Scientist: The target is an S24 family peptidase from an unclassified Paenibacillus, possibly just one domain of it.

Target sequence: MPCNSPFLKILYQIISSWRRNMGKFSYRATDNSMSGDRIYIGDVLIIEETQSYLPNEICAIANQSDISMLEFRRVEETETGHRLKASNIEIKEEIREHVIIVGRVVMAYRTP

Starting nanobody, numbered sequentially along its chain: QVQLQESGGGLVMTGGSLRLSCAVSGRHIVIMVMAWFRQAPGKEREFVSGMELQEESTYSADSVKDRFTISRDKTKNTVYLQMNSLKPEDTAVYYCAAGPFNDDGDPEDEDEYVYWGQGTQVTVSS

Predicted complex (target, then binder):
Amino acid sequence: MPCNSPFLKILYQIISSWRRNMGKFSYRATDNSMSGDRIYIGDVLIIEETQSYLPNEICAIANQSDISMLEFRRVEETETGHRLKASNIEIKEEIREHVIIVGRVVMAYRTP
Amino acid sequence: QVQLQESGGGLVMTGGSLRLSCAVSGRHIVIMVMAWFRQAPGKEREFVSGMELQEESTYSADSVKDRFTISRDKTKNTVYLQMNSLKPEDTAVYYCAAGPFNDDGDPEDEDEYVYWGQGTQVTVSS
């Protein structure tokens, strides 16, 4: 979300160009699924494009119904699929046979 | 791989209307921006209208902003361009474009868009 300040607008443009060149993109969180990691609605997430994952990483998972939405979970492989864990205690852990991993969260910040 | 398919082009009289569609299919990564560009014979391709998909913020070139409206149907992963009050100078091939990035870059810049459709012809006759 750009600020009205010309300086902040220019800074965001520079940062955005750098992120694209490094295989990263930004996404504003739409839910509190990772609130245990202090990630809340409106936070800007920097996501590194990758299809691989490690158990402790927060993965961005494609939403099959909406091309512009991502789900965020820690992902563990199981014998029958993938265990998806949110860090928000109100969100149940689930097993999903198929997931499409688009990236991993490498940074989160709140804009003024 | 993402595929974009335009439809809805054709021949229309001056003052008429057309609605273009751009359907997104294929392996779904994430698409954060979509836009329409157009290219008339002998001219450079130019920005028409675009949408940032998370907030559904829209942007249009000054020459069309009172006549063209970009919109979206989330349930069909489709973006539309409603073109009203068409003029002969709107005659062009219209291209759908999409990008995985939502940033503060210039939405009129073709380099912001990674995926492109094949184009659909719009011809406005007198």
């Amino acid at each position: 979300m750009p600020c009205n300040s010309p300086f902040l607008k220019i800074l965001y443009q520079i940062i955005s160009s750098w992120r694209r060149n490094m295989g990263k993109f930004s996404y504003r969180a739409t839910d509190n699924s990772m609130s245990g990691d202090r990630i809340y609605i409106g936070d800007v997430l920097i996501i590194e494009e990758t299809q691989s994952y490690l158990p402790n990483e927060i993965c961005a998972i494609a939403n099959q119904s909406d091309i512009s939405m991502l789900e965020f979970r820690r992902v563990e492989e199981t014998e029958t699929g993938h265990r998806l864990k949110a860090s928000n205690i109100e969100i149940k852990e689930e097993i999903r046979e198929h997931v499409i991993i688009v990236g991993r969260v490498v940074m989160a910040y709140r804009t003024p | 791989q993402v595929q974009l398919q335009e439809s809805g082009g054709g021949l229309v009289m001056t003052g008429g209307s057309l609605r273009l569609s751009c359907a997104v299919s294929g392996r779904h990564i994430v698409i954060m921006v979509m836009a329409w560009f157009r290219q008339a014979p002998g001219k450079e391709r130019e920005f028409v209208s675009g949408m940032e998909l998370q907030e559904e913020s829209t942007y249009s070139a000054d020459s069309v902003k009172d006549r063209f409206t970009i919109s979206r149907d989330k349930t069909k992963n489709t973006v539309y361009l409603q073109m009203n009050s068409l003029k002969p100078e709107d005659t062009a091939v219209y291209y759908c474009a999409a990008g995985p990035f939502n940033d503060d870059g210039d939405p009129e810049d073709e380099d912001e868009y990674v995926y492109w459709g094949q184009g659909t012809q719009v011809t406005v006759s007198s």

Colleague: Every structure and outcome here is a computational prediction, not a measurement.

Scientist: What does N102->Q + D103->S + E112->Y do in the binder's CDR3?

Colleague: It scores below the starting design, which remains the reference. N102 only grazes target S26, but D103 and E112 both form salt bridges with target R20. The variant has no reliable pose. Removing both acids may be responsible, though the changes aren't separated.

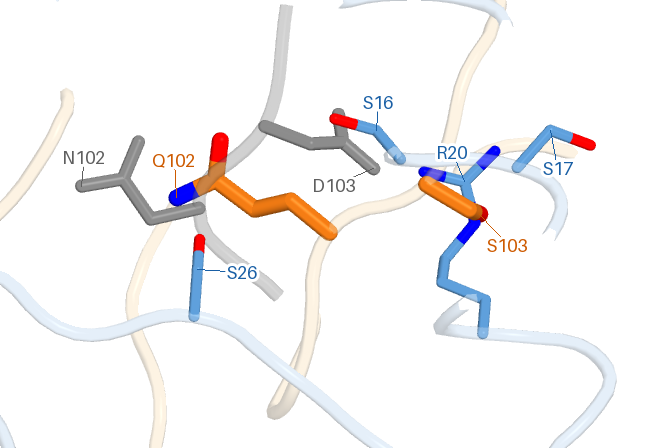
D103->S and N102->Q overlaid on the earlier pose near target S16, R20 and S26, with old side chains gray, new ones orange and target residues blue. The close-ups each come from a single predicted structure, whose polar contacts are dashed; some don't hold up in repeat predictions, and the text doesn't count them.

Scientist: And I31->R, in CDR1?

Colleague: The predicted effect is strongly negative. I31 lies against target I67, and their backbones share a hydrogen bond. Arginine gives no dependable pose, perhaps because a long, charged side chain suits that nonpolar contact poorly.

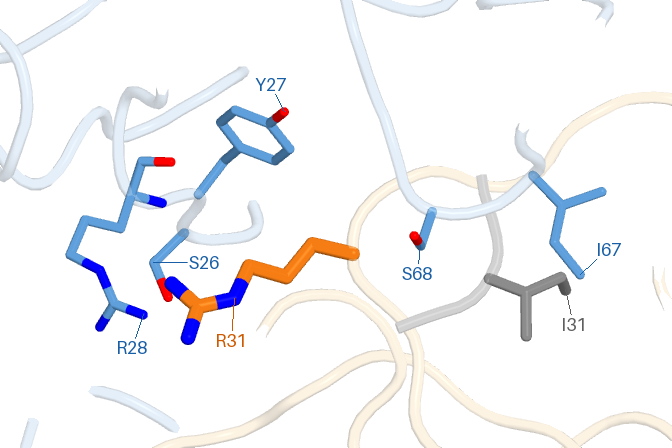
I31->R overlaid on the earlier pose near target Y27, R28 and I67.

Scientist: How about P100->R in CDR3?

Colleague: It ranks higher and becomes the reference. Proline hardly reaches target F25, whereas arginine rests against that ring and forms a salt bridge with target E49, plausibly explaining the gain. The pose shifts too: binder N102 gains contacts with target Y27 and R28, while framework R72 and N77 lose hydrogen bonds.

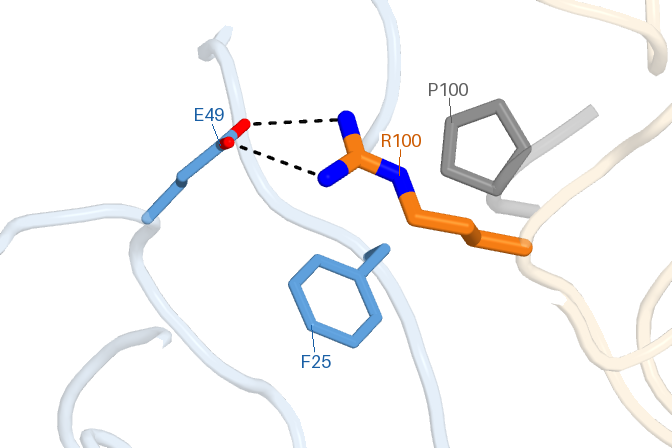
P100->R with target F25 and E49.

Scientist: What about M32->Q + E52->N + E112->L, one in each CDR?

Colleague: The calculation disfavors it. M32 trades packing against target F25 and Y27 for a hydrogen bond to the S26 backbone. Position 52 loses only a faint contact with target R28. Leucine at 112 gives up a salt bridge with target R20 and a hydrogen bond to S16. The lost packing, the lost charge or both could matter.

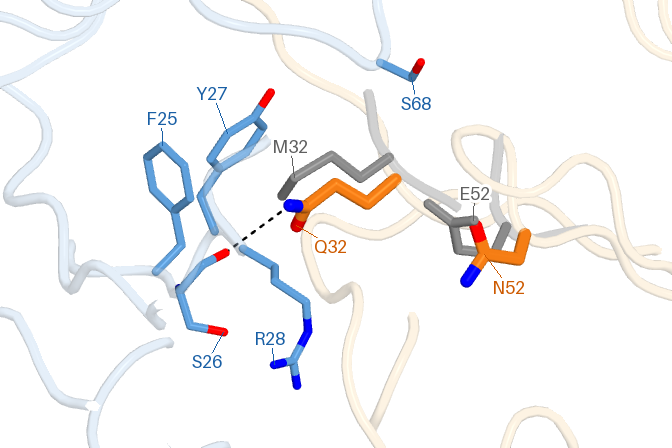
M32->Q and E52->N with target F25, S26, Y27 and R28.

Scientist: V30->L, in CDR1?

Colleague: It scores level with the reference, so valine stays. Both side chains meet target F25, S68 and L70. The pose shifts, but this largely nonpolar patch seems to accept either.

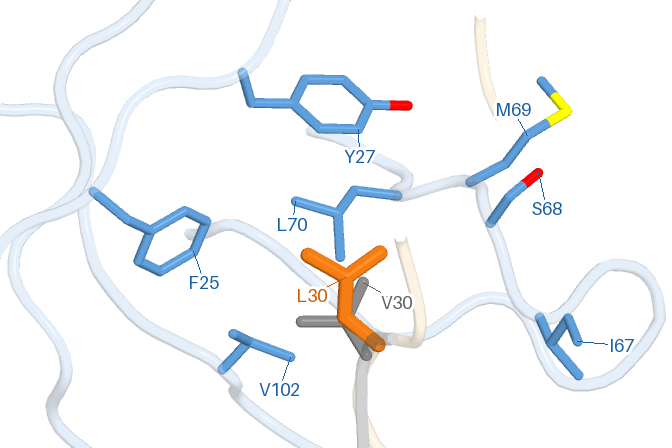
V30->L with target F25, S68 and L70.

Scientist: What happens with G105->P in CDR3?

Colleague: The ranking hardly moves, and glycine stays. It only brushes target S16, and proline makes no lasting contact. In the shifted pose, binder R72 and N77 regain hydrogen bonds while N102 loses contacts, which may balance out.

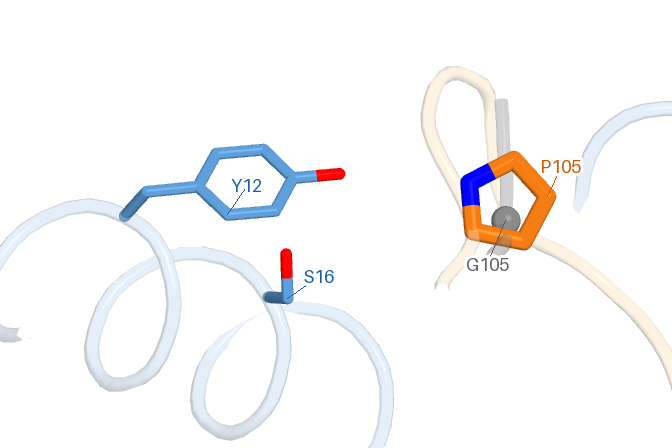
G105->P with target Y12 and S16.

Scientist: And I31->L?

Colleague: The predicted effect is neutral, so the reference keeps isoleucine. Leucine retains the backbone hydrogen bond with target I67, although the side-chain packing disappears. That particular packing seems dispensable when a similar hydrophobic residue preserves the backbone pairing.

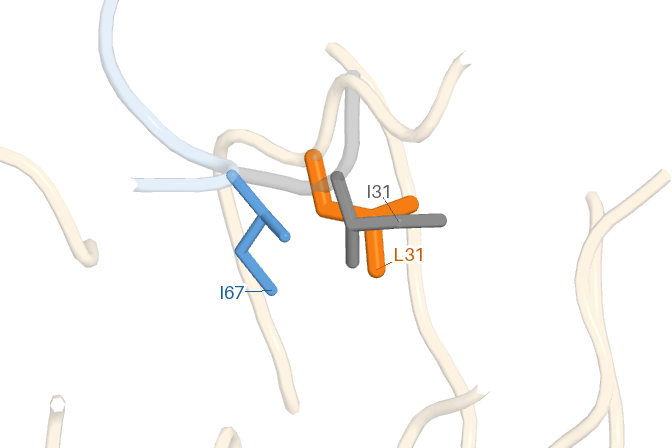
I31->L with target I67.

Scientist: What of F101->H + D103->S + D111->Q in CDR3?

Colleague: It ranks alongside the reference and isn't kept. As the pose shifts, position 101 goes from skimming target S26 to lying against R20. D103 loses its contact with target P2 and its salt bridge, now with R28, while D111 loses a marginal touch on R20. Those two acids appear expendable in this combination.

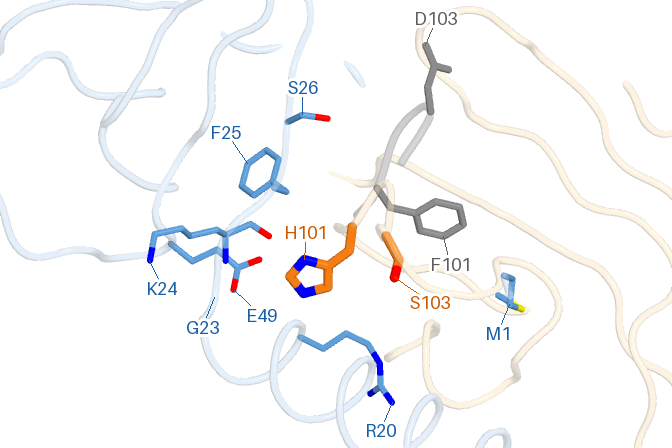
F101->H and D103->S with target R20, F25 and S26.

Scientist: Y59->F, in CDR2?

Colleague: The calculation shows no preference, and tyrosine stays. Neither residue touches the target consistently, so removing the hydroxyl presumably costs nothing there.

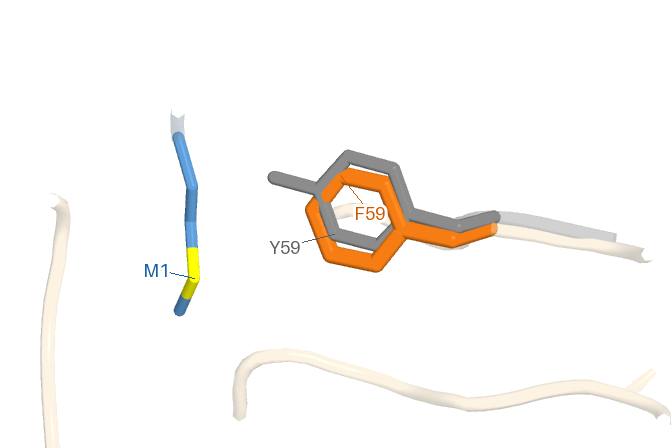
Y59->F with target M1.

Scientist: And E55->W in the same loop?

Colleague: It scores about the same and isn't adopted. Glutamate forms a salt bridge with target R28, while tryptophan leans against R28 and T30. The broad ring may make up for the lost charge pair.

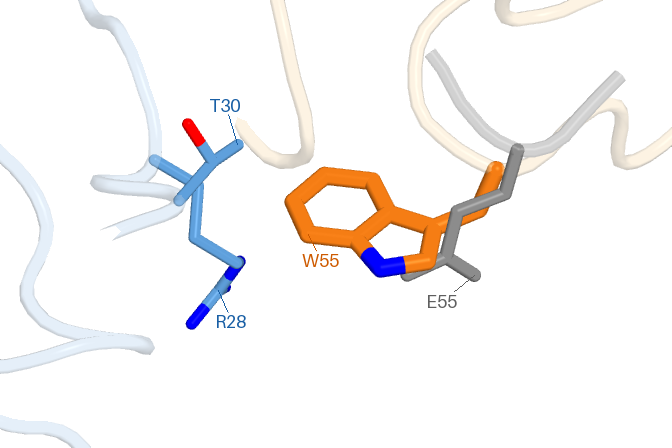
E55->W with target R28 and T30.

Scientist: What does Y59->H do?

Colleague: It ties with the reference, which stands. Like tyrosine and phenylalanine, histidine finds no regular partner on the target, suggesting this position lies outside the interface.

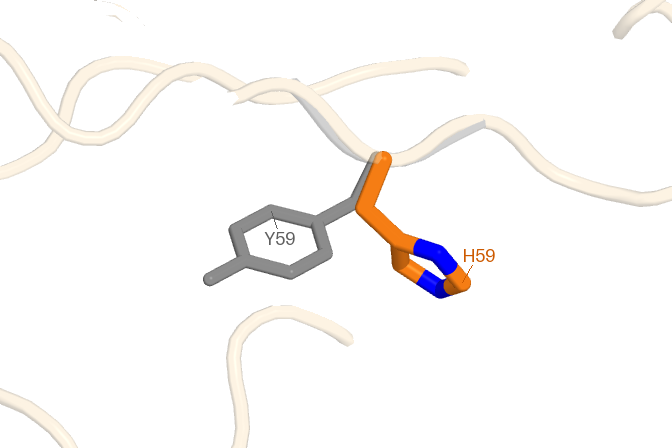
Y59->H, with the old binder overlaid on the new pose and no target residue close enough to draw.

Scientist: How does I31->Q + D103->E + G105->L fare?

Colleague: It ranks far lower. No trustworthy pose remains to show what becomes of I31's pairing with target I67, D103's salt bridge with R28 or G105's light touch on S16. Given the arginine result, a polar residue at 31 is a suspect, but the CDR3 changes could contribute.

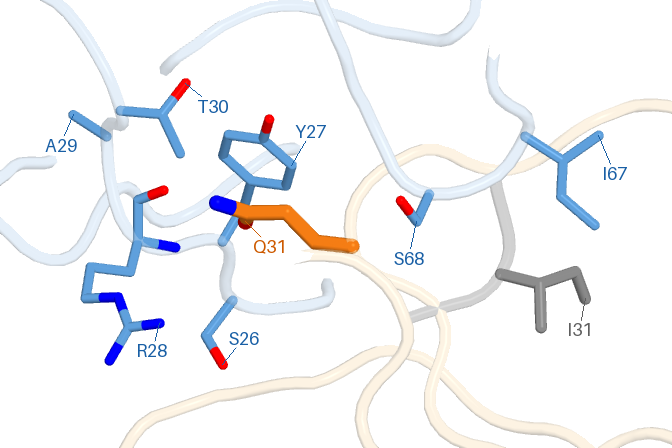
I31->Q overlaid on the earlier pose near target Y27, R28 and I67.

Scientist: L53->G, in CDR2?

Colleague: It is heavily disfavored by the calculation. Leucine sits against target S68, and with glycine the complex can't be placed confidently. Glycine removes that side chain and may also loosen the loop.

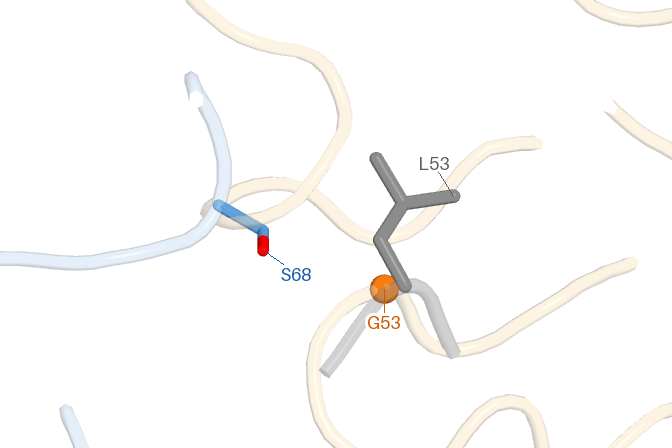
L53->G overlaid on the earlier pose beside target S68.

Scientist: And L53->N + Q54->M + R100->N?

Colleague: That scores far below the reference. Asparagine at 53 still meets target S68. Methionine at 54 keeps contact with target Y27 and swaps M69 for T30, but loses glutamine's hydrogen bond to Y27. At 100, the packing against target F25 goes, and the E49 salt bridge becomes a simple hydrogen bond. Undoing arginine's contacts probably hurts, though no change can be singled out.

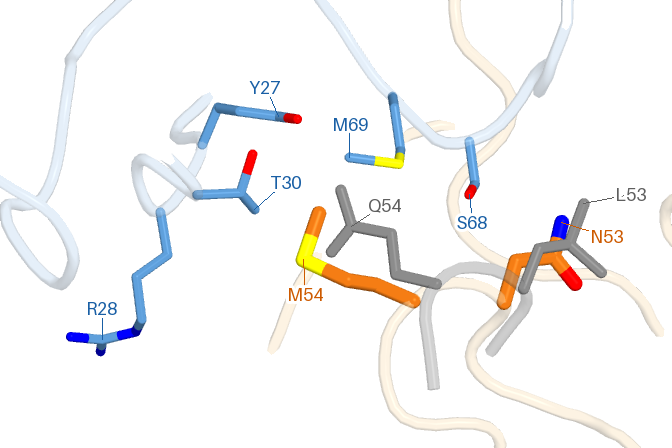
Q54->M and L53->N with target Y27, T30, S68 and M69.

Scientist: What about M32->D in CDR1?

Colleague: The predicted effect is sharply negative. Methionine lies against the rings of target F25 and Y27, and aspartate yields no credible pose. A short, charged group is probably a poor partner for those aromatics, consistent with the decline in the variant containing Q32.

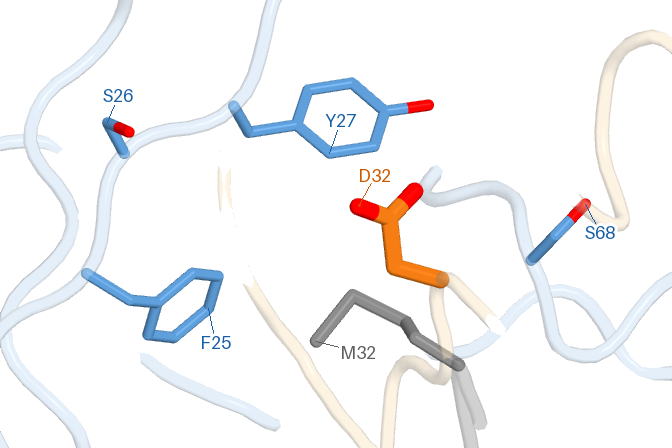
M32->D with target F25, S26, Y27 and S68.

Scientist: And I31->N?

Colleague: It ranks much lower, leaving no convincing pose in which to find the pairing with target I67. With arginine and the glutamine combination also falling, and leucine tolerated, the likely requirement is a hydrophobic side chain.

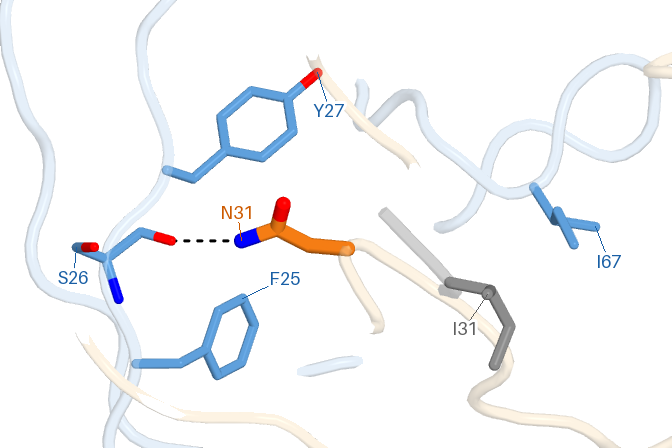
I31->N with target F25, Y27 and I67.

Scientist: What comes of H28->L + I29->V in CDR1, together with D104->E in CDR3?

Colleague: The calculation favors the trio, and it becomes the reference. Binder position 28 moves from target I100 to I67, and V29 settles against target V102, which isoleucine only grazed. D104 had a salt bridge with target R19 and a hydrogen bond to S26, while E104 touches these, Y12 and Y109 only lightly. Better nonpolar fit in CDR1 is possible, but the contacts don't clearly explain the gain.

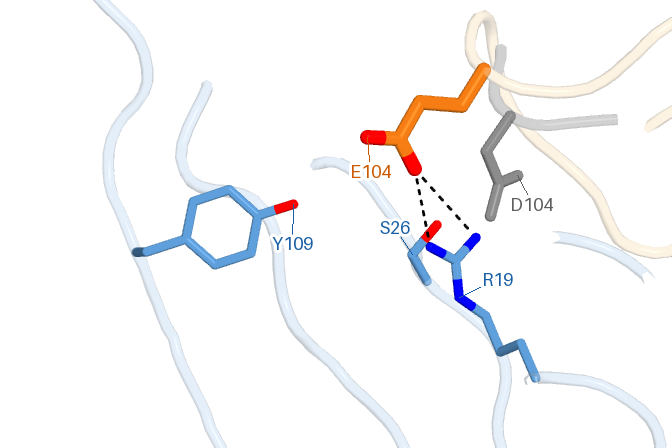
D104->E with target R19, S26 and Y109.

Scientist: And L28->G on that design?

Colleague: It scores above the reference and replaces it. Leucine's packing against target I67 goes, and glycine merely skims target A62, I100 and V102. However, binder V29 and L53 now reach I67, with V29 leaving V102, and binder R27 meets target I100. Less bulk or a more flexible backbone may let the neighbors settle in.

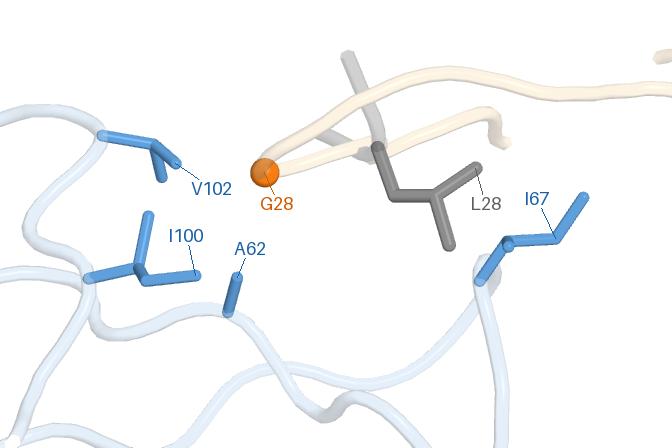
L28->G with target A62, I67, I100 and V102.

Scientist: Which design is best overall?

Colleague: That one, carrying H28->G + I29->V + P100->R + D104->E. It ranks far higher than the start, with a confidently predicted interface.

Final sequence: QVQLQESGGGLVMTGGSLRLSCAVSGRGVVIMVMAWFRQAPGKEREFVSGMELQEESTYSADSVKDRFTISRDKTKNTVYLQMNSLKPEDTAVYYCAAGRFNDEGDPEDEDEYVYWGQGTQVTVSS

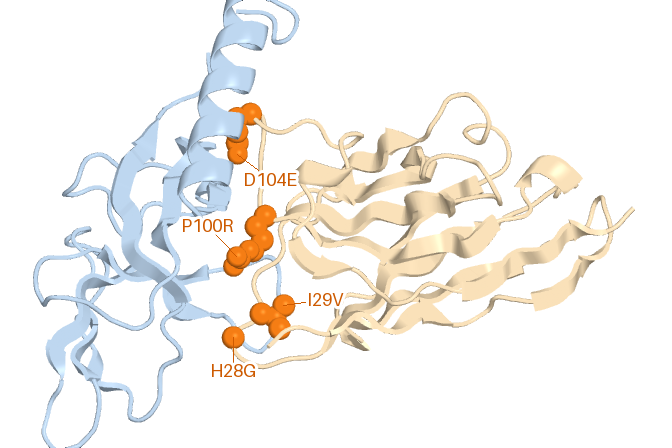
The final complex, with the target pale blue, the binder pale orange and side chains that differ from the start as orange spheres.

Scientist: So what does this target want from a binder?

Colleague: The predictions favor a hydrophobic core. Binder V24, V29, I31, L53 and N77 surround target I67, with I31 also pairing through its backbone. Binder V30 covers target F25 and L70, and M32 meets Y27. Leucine is tolerated at 30 or 31, and glycine is preferred to leucine at 28.

Around that core, they favor complementary charges, most clearly arginine at 100, which reaches target F25 and E49. In the final model, binder E104 pairs with target R19, E112 with R19 and R20, D103 with R28, and R72 with D66, while Q54 hydrogen-bonds to the R28 backbone. None of these latter contacts is tested alone, although both variants that replace E112 rank lower. Positions 55, 59 and 105 accept the single changes tried.

The predictions argue against polar or charged side chains at binder positions 31 and 32, against glycine at 53 and, more tentatively, against giving up R100 or E112.